# Designing a nanobody against a FeoA-like protein

The target is a bacterial ferrous iron transporter FeoA-like domain-containing protein.

Target sequence: MTASTLATSPLNTTARITDLKGDKVIVSRLREIGFVRGEEVQVRGRAPFGEPILVEIRGAVVALRKTEALCVQL

Starting nanobody, numbered sequentially along the chain: QVQLVETGGGLVQPGGSLKLSCAASGSTSGIHIMGWYRQAPGKQRELVATMVDDTFSLSEDSVKGRFTISRDNAKNTVYLQMNSLKPEDTAVYYCNAQDRYDRRLQYWGQGTQVTVSS

Co-folded model of the target and the binder:
């Protein structure tokens, strides 16, 4: 089985966003920074204890909390 | 508004070293992530190394053990120490900075050329 959200995506594996689900405030903020359906993303690393999660999107790395990464469906 | 200026690029032989610097100026109090990207001729820009504040960093597998990212928060400057340089490291190296308060705000430098040739 493959990852269903960005929170569990294997490192350095390109995936495409299929949807954003979860808390409306979090989803809105993710859209503002470029996390939208069809966009390619890649987890580059996770800090100790699992967050922040460093995600490459549109050629640059952003830091997500685990709760934010859980909202990004793959 | 933030401006990034990269320095330290140049021509070097294989096995050599260079240290890149990226100084941020302007409204820098919110800068959270600073990192290095590179773009070789005919290739897409790729991550080299990045650092969150001064506590967590990562680097690409292809440069791990050879390149070290570090940061001087007092000078708002990020560095890339590049050792054991190889011809495939030839690229324009770009600095990127991201604001912690408005994550839509990302800043890019104009780049510095690194050429590794025998």
């Amino acid at each position: 089985m493959t990852a269903s959200t960005l929170a569990t995506s294997p490192l350095n594996t390109t995936a495409r966003i299929t949807d954003l689900k979860g808390d409306k405030v979090i989803v809105s903020r993710l859209r503002e920074i470029g996390f939208v359906r069809g966009e390619e993303v890649q987890v580059r690393g996770r800090a100790p204890f699992g967050e922040p999660i460093l995600v490459e999107i549109r050629g640059a790395v952003v830091a997500l909390r685990k709760t934010e990464a859980l909202c990004v469906q793959l | 508004q933030v401006q990034l200026v990269e320095t330290g690029g140049g021509l070097v032989q294989p096995g050599g070293s260079l240290k890149l610097s990226c100084a941020a100026s302007g409204s820098t109090s919110g800068i959270h992530i600073m990192g290095w990207y590179r773009q070789a001729p005919g290739k897409q820009r790729e991550l080299v190394a990045t650092m969150v504040d001064d506590t967590f960093s990562l680097s690409e597998d292809s440069v791990k053990g050879r390149f070290t990212i570090s940061r001087d928060n007092a000078k708002n400057t990020v560095y890339l120490q590049m050792n054991s340089l190889k011809p495939e490291d030839t690229a324009v190296y770009y600095c990127n900075a991201q604001d912690r308060y408005d994550r839509r705000l990302q800043y890019w430098g104009q780049g510095t050329q690194v050429t590794v040739s025998s």

Every structure and outcome here is a computer prediction, and none has been measured.

## The three CDR loops

Q: What does V52K, in the binder's CDR2, do to the starting design?

A: The variant scores far below it. V52 rests against target L54, and with lysine the binder cannot be placed reliably. A long, charged side chain probably fits badly beside that hydrophobic residue. The starting design remains the incumbent, the best so far.

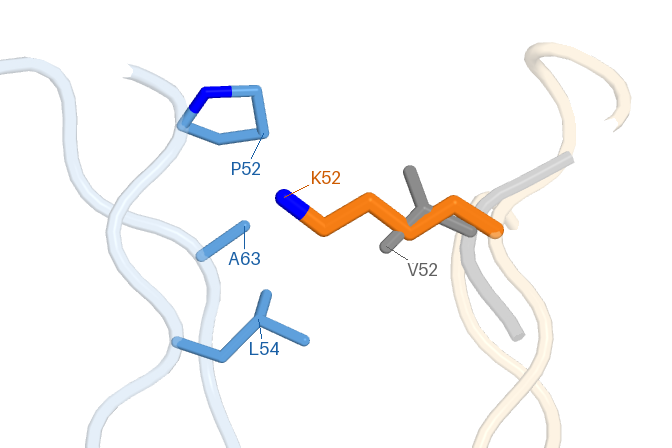
V52K laid onto the earlier pose near target P52, L54 and A63, with the old side chain gray, the new one orange and target residues blue. The close-ups each come from a single predicted structure, whose polar contacts are dashed; the discussion ignores those that don't recur across predictions.

Q: How does the binder fare with I33F in CDR1 and R104K in CDR3?

A: It becomes a much poorer predicted binder. In the incumbent, binder I33 meets target V62 and A63, while R104 lies against the target's helical E32 and I33. The variant has no dependable pose, so the fault could lie with the bulkier ring, the lysine or both.

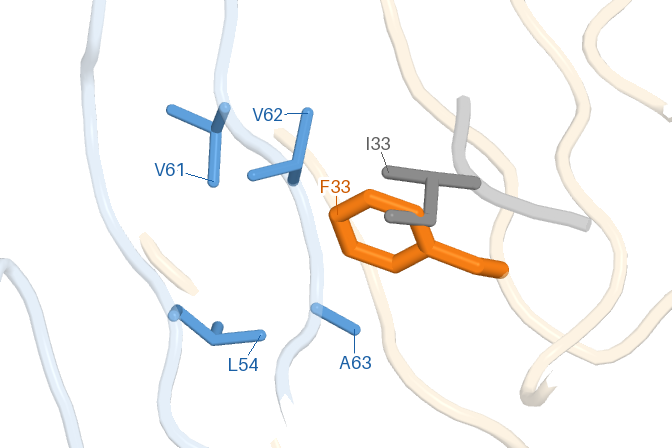
Binder I33F beside target L54, V61, V62 and A63.

Q: What if CDR3 takes Q98K and R103Y together?

A: The pair is expected to reduce affinity sharply. Binder Q98 touches target V62, and R103 leans on target I33, hydrogen-bonds to the A63 backbone and forms a salt bridge with E68. No trustworthy pose shows what replaces these contacts, and neither substitution can be singled out.

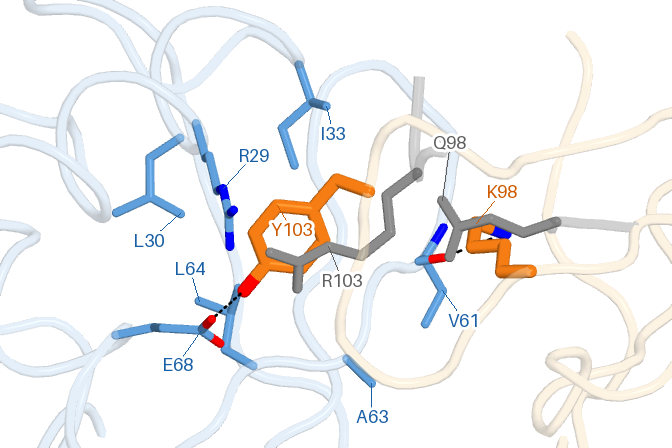
R103Y and Q98K among target residues including I33, V61, A63 and E68.

Q: What comes of combining F56L in CDR2 with R103H in CDR3?

A: This variant scores below the incumbent. Leucine keeps the contacts of F56 with target R46, A47 and L54 but misses P48. Histidine still reaches target I33 and the A63 backbone, though the salt bridge to E68 becomes a hydrogen bond. Like charges also draw together, binder E60 near target E56 and binder R104 near target R29. Any of these shifts might contribute.

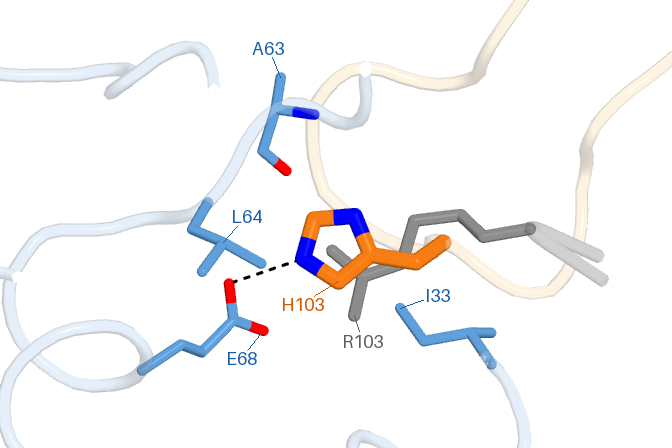
R103H with target I33, A63, L64 and E68.

Q: And what does R103I do by itself?

A: It is predicted to be harmless, with no clear gain, and is not kept. The arginine's salt bridge and backbone hydrogen bond disappear, but isoleucine nestles among target R29, L30, I33, L64 and E68, and binder Q98 picks up a bond to the target's A63 backbone. Hydrophobic packing seems able to compensate for the lost polar contacts.

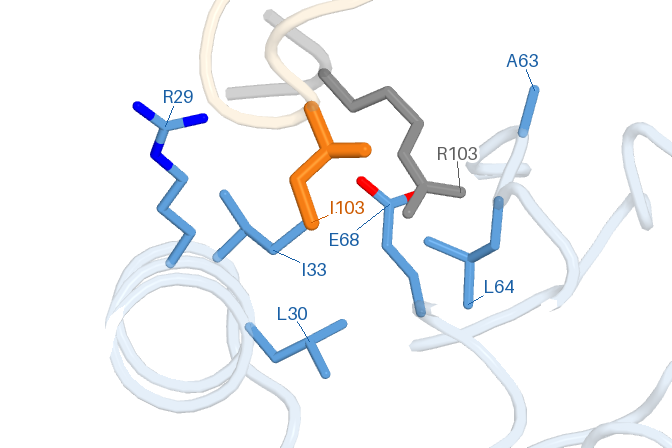
R103I, with the old binder laid onto the new pose, near target R29, L30, I33, L64 and E68.

## CDR1 and the target's strand

Q: What happens when the binder's CDR1 trades one isomer for another, with I33L?

A: The substitution is expected to enhance affinity, and the variant becomes the incumbent. Isoleucine touches target V62 and A63, whereas leucine lies against V61 and V62 on the same strand. Binder V52 also gains contact with target P52. Leucine is similarly hydrophobic but branches farther from the backbone, a shape that may suit this nonpolar surface better.

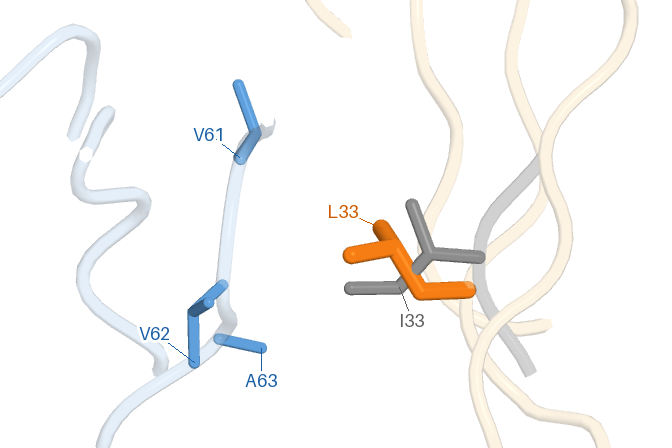
Binder I33L against target V61, V62 and A63.

## The CDR2 and CDR3 sides of the interface

Q: With L33 in place, how does F56Q in CDR2 turn out?

A: It is predicted to be very harmful. The phenylalanine covers target R46, A47 and L54, and the glutamine variant finds no convincing position on the target. A flexible, polar amide is presumably a poor replacement for the ring's broad nonpolar face.

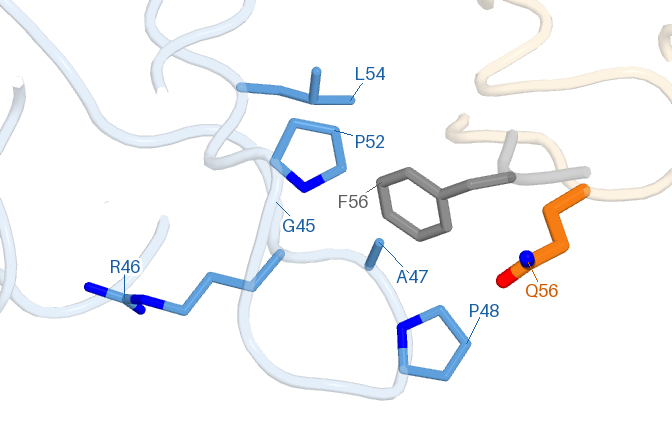
F56Q near target R46, A47, P48 and L54.

Q: What about F56R at the same site?

A: This too scores far below the incumbent. Arginine only grazes target A47, P48 and P52, abandoning the ring's packing against R46 and L54. Binder L33 and Q98 also lose their contacts with target V61. Lost packing is the likely cost, and a positive charge near target R46 may add to it.

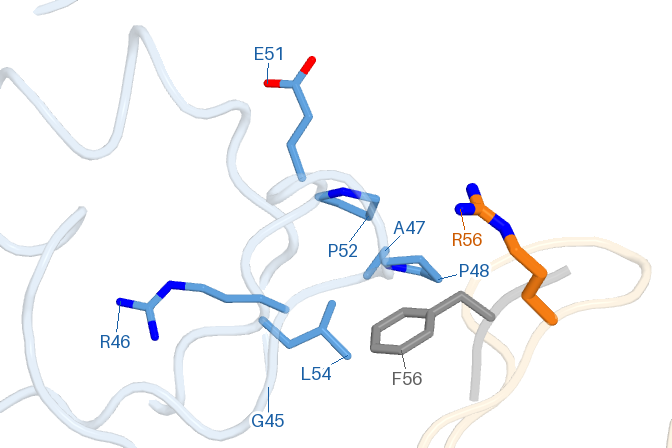
F56R with target R46, A47, P48, P52 and L54.

Q: Back in CDR3, what is the effect of R103L?

A: The variant scores about level with the incumbent, so arginine stays. Leucine gives up the bonds to target A63 and E68 and instead fits against L30, I33, L64 and E68. As with isoleucine, this part of the target appears to accept an aliphatic side chain about as readily as a charged partner for its glutamate.

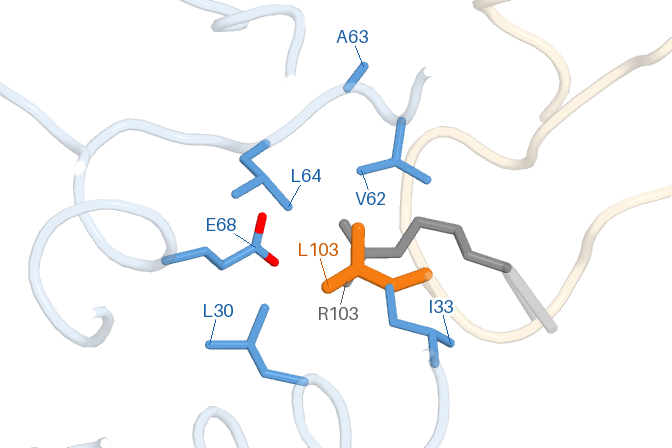
R103L among target L30, I33, L64 and E68.

Q: What follows from shortening a CDR2 side chain with L58V?

A: The result is a better predicted binder, and V58 is carried forward with L33. Valine touches target R44 and L54 just as leucine does, so its own contacts do not explain the gain. Nearby, binder T50 now meets target V61 and binder F56 meets target G45, suggesting that the smaller residue lets its neighbours settle closer.

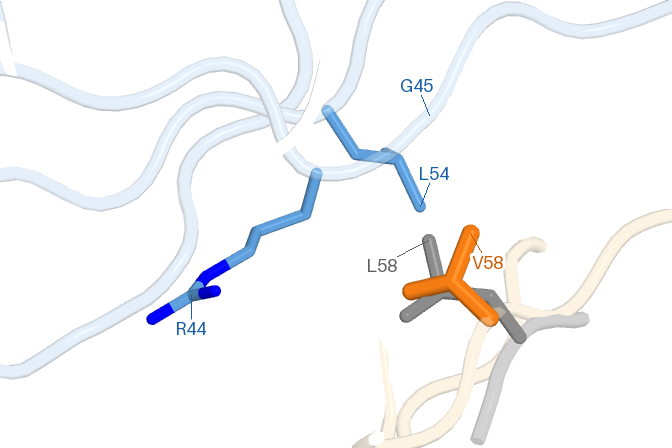
L58V beside target R44, G45 and L54.

Q: How does the design respond to an added charge in CDR3, Q106K?

A: Predicted binding is essentially unchanged, and the substitution is set aside. Glutamine merely brushes target A60, V61 and V62, and lysine is just as loosely placed near target I33, I57, A60 and V62. The position is probably too peripheral for this exchange to matter.

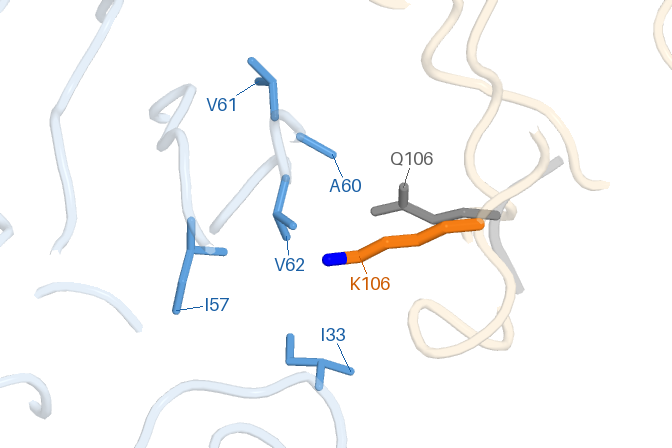
Q106K near target I33, I57, A60, V61 and V62.

Q: Suppose the binder takes F56Y in CDR2 and R103W in CDR3. What then?

A: Together they are expected to reduce affinity. Tyrosine retains the ring's contacts with target G45, R46, A47, P48 and L54 and adds a hydrogen bond to the R46 backbone. Tryptophan exchanges the arginine's polar bonds for packing against target R29, L30, I33, L64 and E68, while binder R104 gains a salt bridge to target E32. These contacts do not account for the decline or show which substitution causes it. An interface can look richer and still score lower.

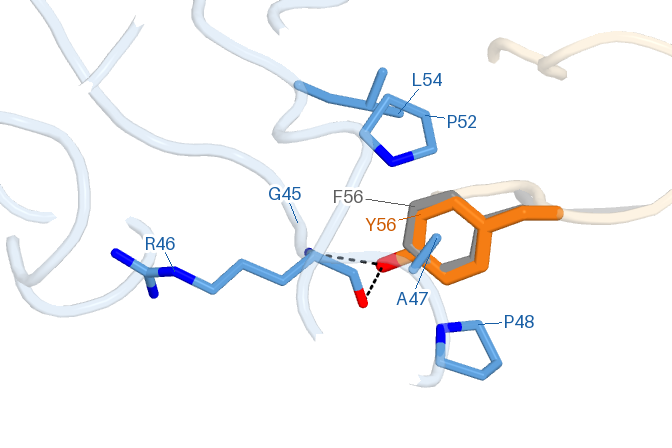
F56Y with target G45, R46, A47, P48 and L54.

## CDR1 and its CDR2 neighbours

Q: What does L33F do as a lone substitution in CDR1?

A: It makes a far poorer predicted binder. The ring reaches target L54 and A63 as well as the leucine's partners, V61 and V62. However, binder V52 comes away from target P52, and binder F56 from target G45. The extra bulk may act as a wedge that disturbs CDR2, which could also bear on the earlier variant with phenylalanine here.

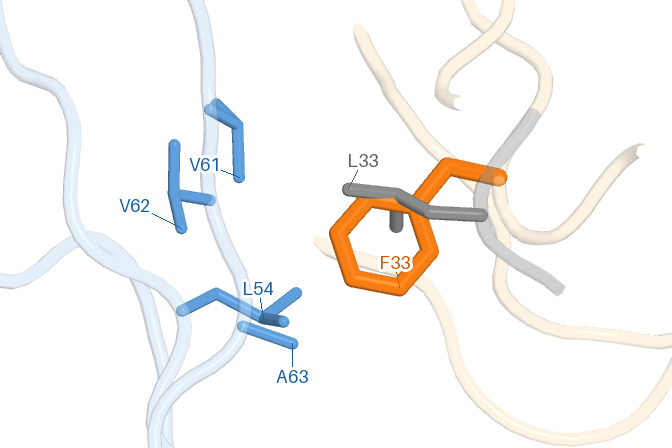
L33F against target L54, V61, V62 and A63.

Q: Where does the pairing of L33R in CDR1 and F56W in CDR2 land?

A: It scores far below the incumbent. Arginine touches target V61 and bonds to its backbone but lacks the leucine's contact with V62. Tryptophan holds the phenylalanine's partners except target P48. Binder T50, V52 and Q98 all lose packing too. A charge on the nonpolar strand and an oversized ring are both plausible causes, and this variant cannot separate them.

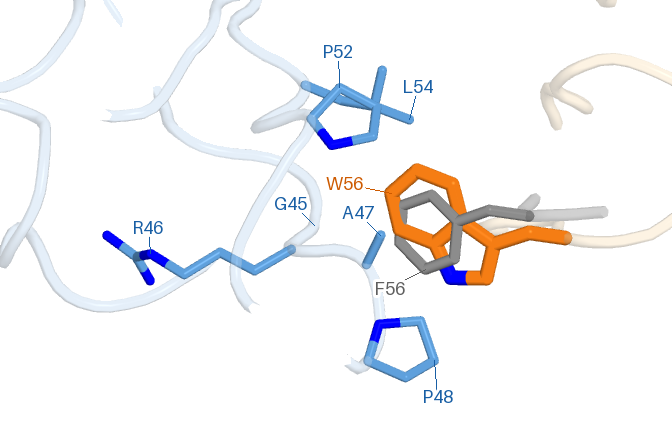
F56W near target G45, R46, A47, P48 and L54.

Q: One residue earlier in CDR1, what does H32Y bring?

A: It is predicted to be neutral, and the incumbent stands. Histidine scarcely reaches target A63, while tyrosine makes proper contact with it. Binder Q98 meanwhile slips off target V62, so a gain and a loss may cancel.

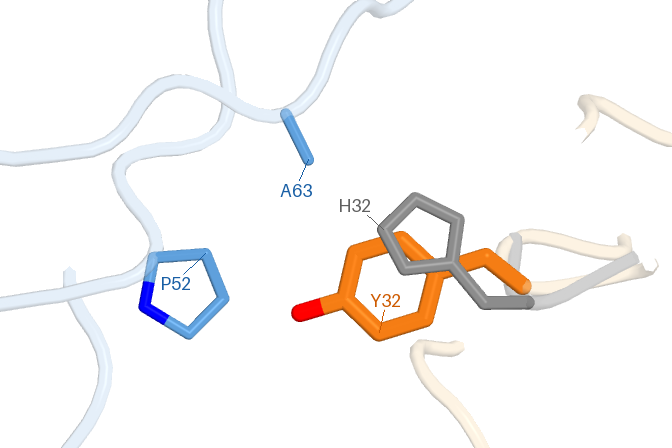
H32Y beside target P52 and A63.

Q: And if H32Y comes with V52T in CDR2?

A: The combination is predicted to be helpful, and both substitutions enter the incumbent. Tyrosine again rests on target A63. Threonine only skims target P52, where valine sits against both P52 and L54. Binder L33, however, now extends to target L54 and A63, and binder Q98 gains a hydrogen bond to the A63 backbone.

Since H32Y alone is neutral, V52T appears to make the difference, though whether it needs the tyrosine is untested. Threonine is close to valine in size, unlike the earlier lysine, and may let the surrounding residues seat better.

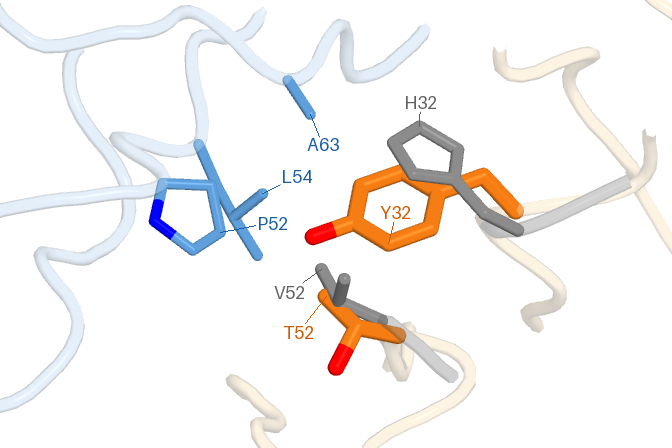
V52T and H32Y with target P52, L54 and A63.

Q: What is the result of removing a CDR2 charge with D54S?

A: The variant scores about the same as the incumbent and is not adopted. Neither aspartate nor serine makes lasting contact with the target, which probably explains the indifference.

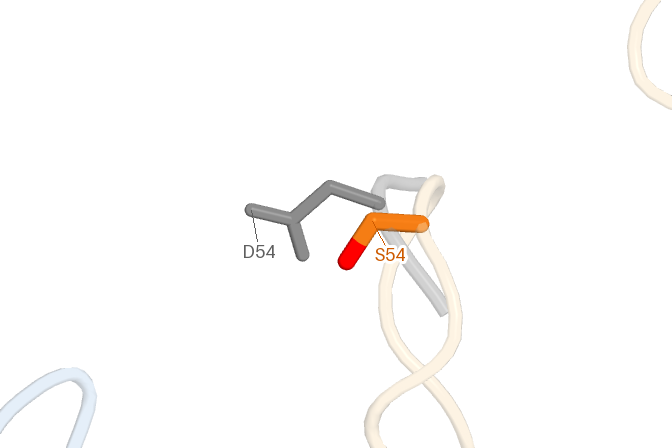
D54S, with no target residue close enough to be drawn.

Q: How does trimming a CDR1 side chain with L33A play out?

A: Affinity is expected to fall, so leucine stays. In the incumbent it spans target L54, V61, V62 and A63, whereas alanine keeps no stable contact. A new hydrogen bond from binder Q106 to the target's V61 backbone apparently cannot make up for the missing hydrophobic packing.

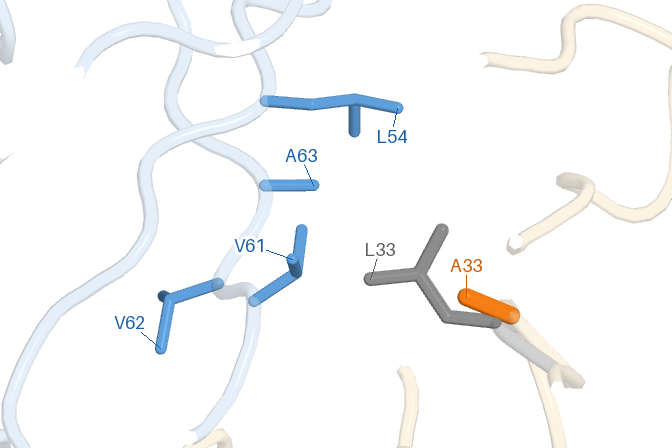
L33A near target L54, V61, V62 and A63.

## The whole interface

The best design overall carries H32Y, I33L, V52T and L58V. It scores far above the starting nanobody, and its interface is predicted with confidence.

Final sequence: QVQLVETGGGLVQPGGSLKLSCAASGSTSGIYLMGWYRQAPGKQRELVATMTDDTFSVSEDSVKGRFTISRDNAKNTVYLQMNSLKPEDTAVYYCNAQDRYDRRLQYWGQGTQVTVSS

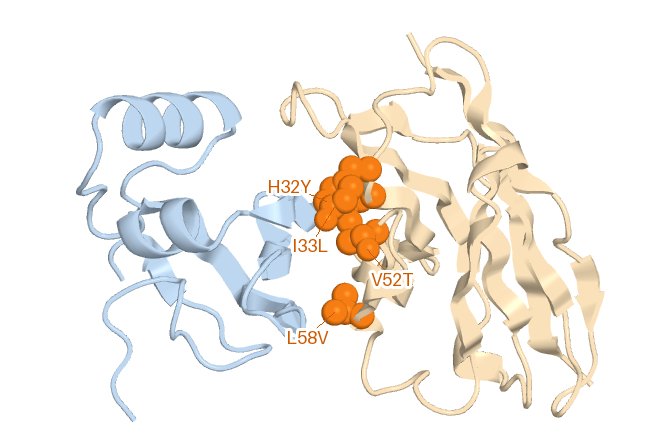
The whole final complex, with the target pale blue, the binder pale orange and the side chains that differ from the start as orange spheres.

The predictions favor a binder that closely covers the target's nonpolar strand from A60 to A63, along with nearby L54. At binder position 33 they prefer leucine: isoleucine does less well, alanine seems too small and phenylalanine too bulky. Around it, binder Y32, Y37, L47, T50 and Q98 line the same strand, with Y37 and Q98 hydrogen-bonding to its backbone. Positions 37, 47 and 50 are never varied, so their importance is inferred from contacts alone.

In CDR2, the predictions favor phenylalanine at 56, over target G45 to A47 and L54, and compact residues on either side: valine at 58 and, alongside Y32, threonine at 52. Binder E60, also never varied, supplies a salt bridge to target R44. Toward the target's helices, binder position 103 can be an arginine that pairs with target E68 or an isoleucine or leucine that packs there, while binder R104 rests on target E32 and I33.

The clearest things to avoid in the binder are lysine at 52, glutamine or arginine at 56, and phenylalanine or alanine at 33. Arginine at 33, larger rings at 56 and aromatic residues at 103 appear only in poorer double variants, so the case against each is less certain. Overall, the predictions favor modest adjustments of shape that let neighbouring residues pack together, with the nonpolar ring at 56 left in place.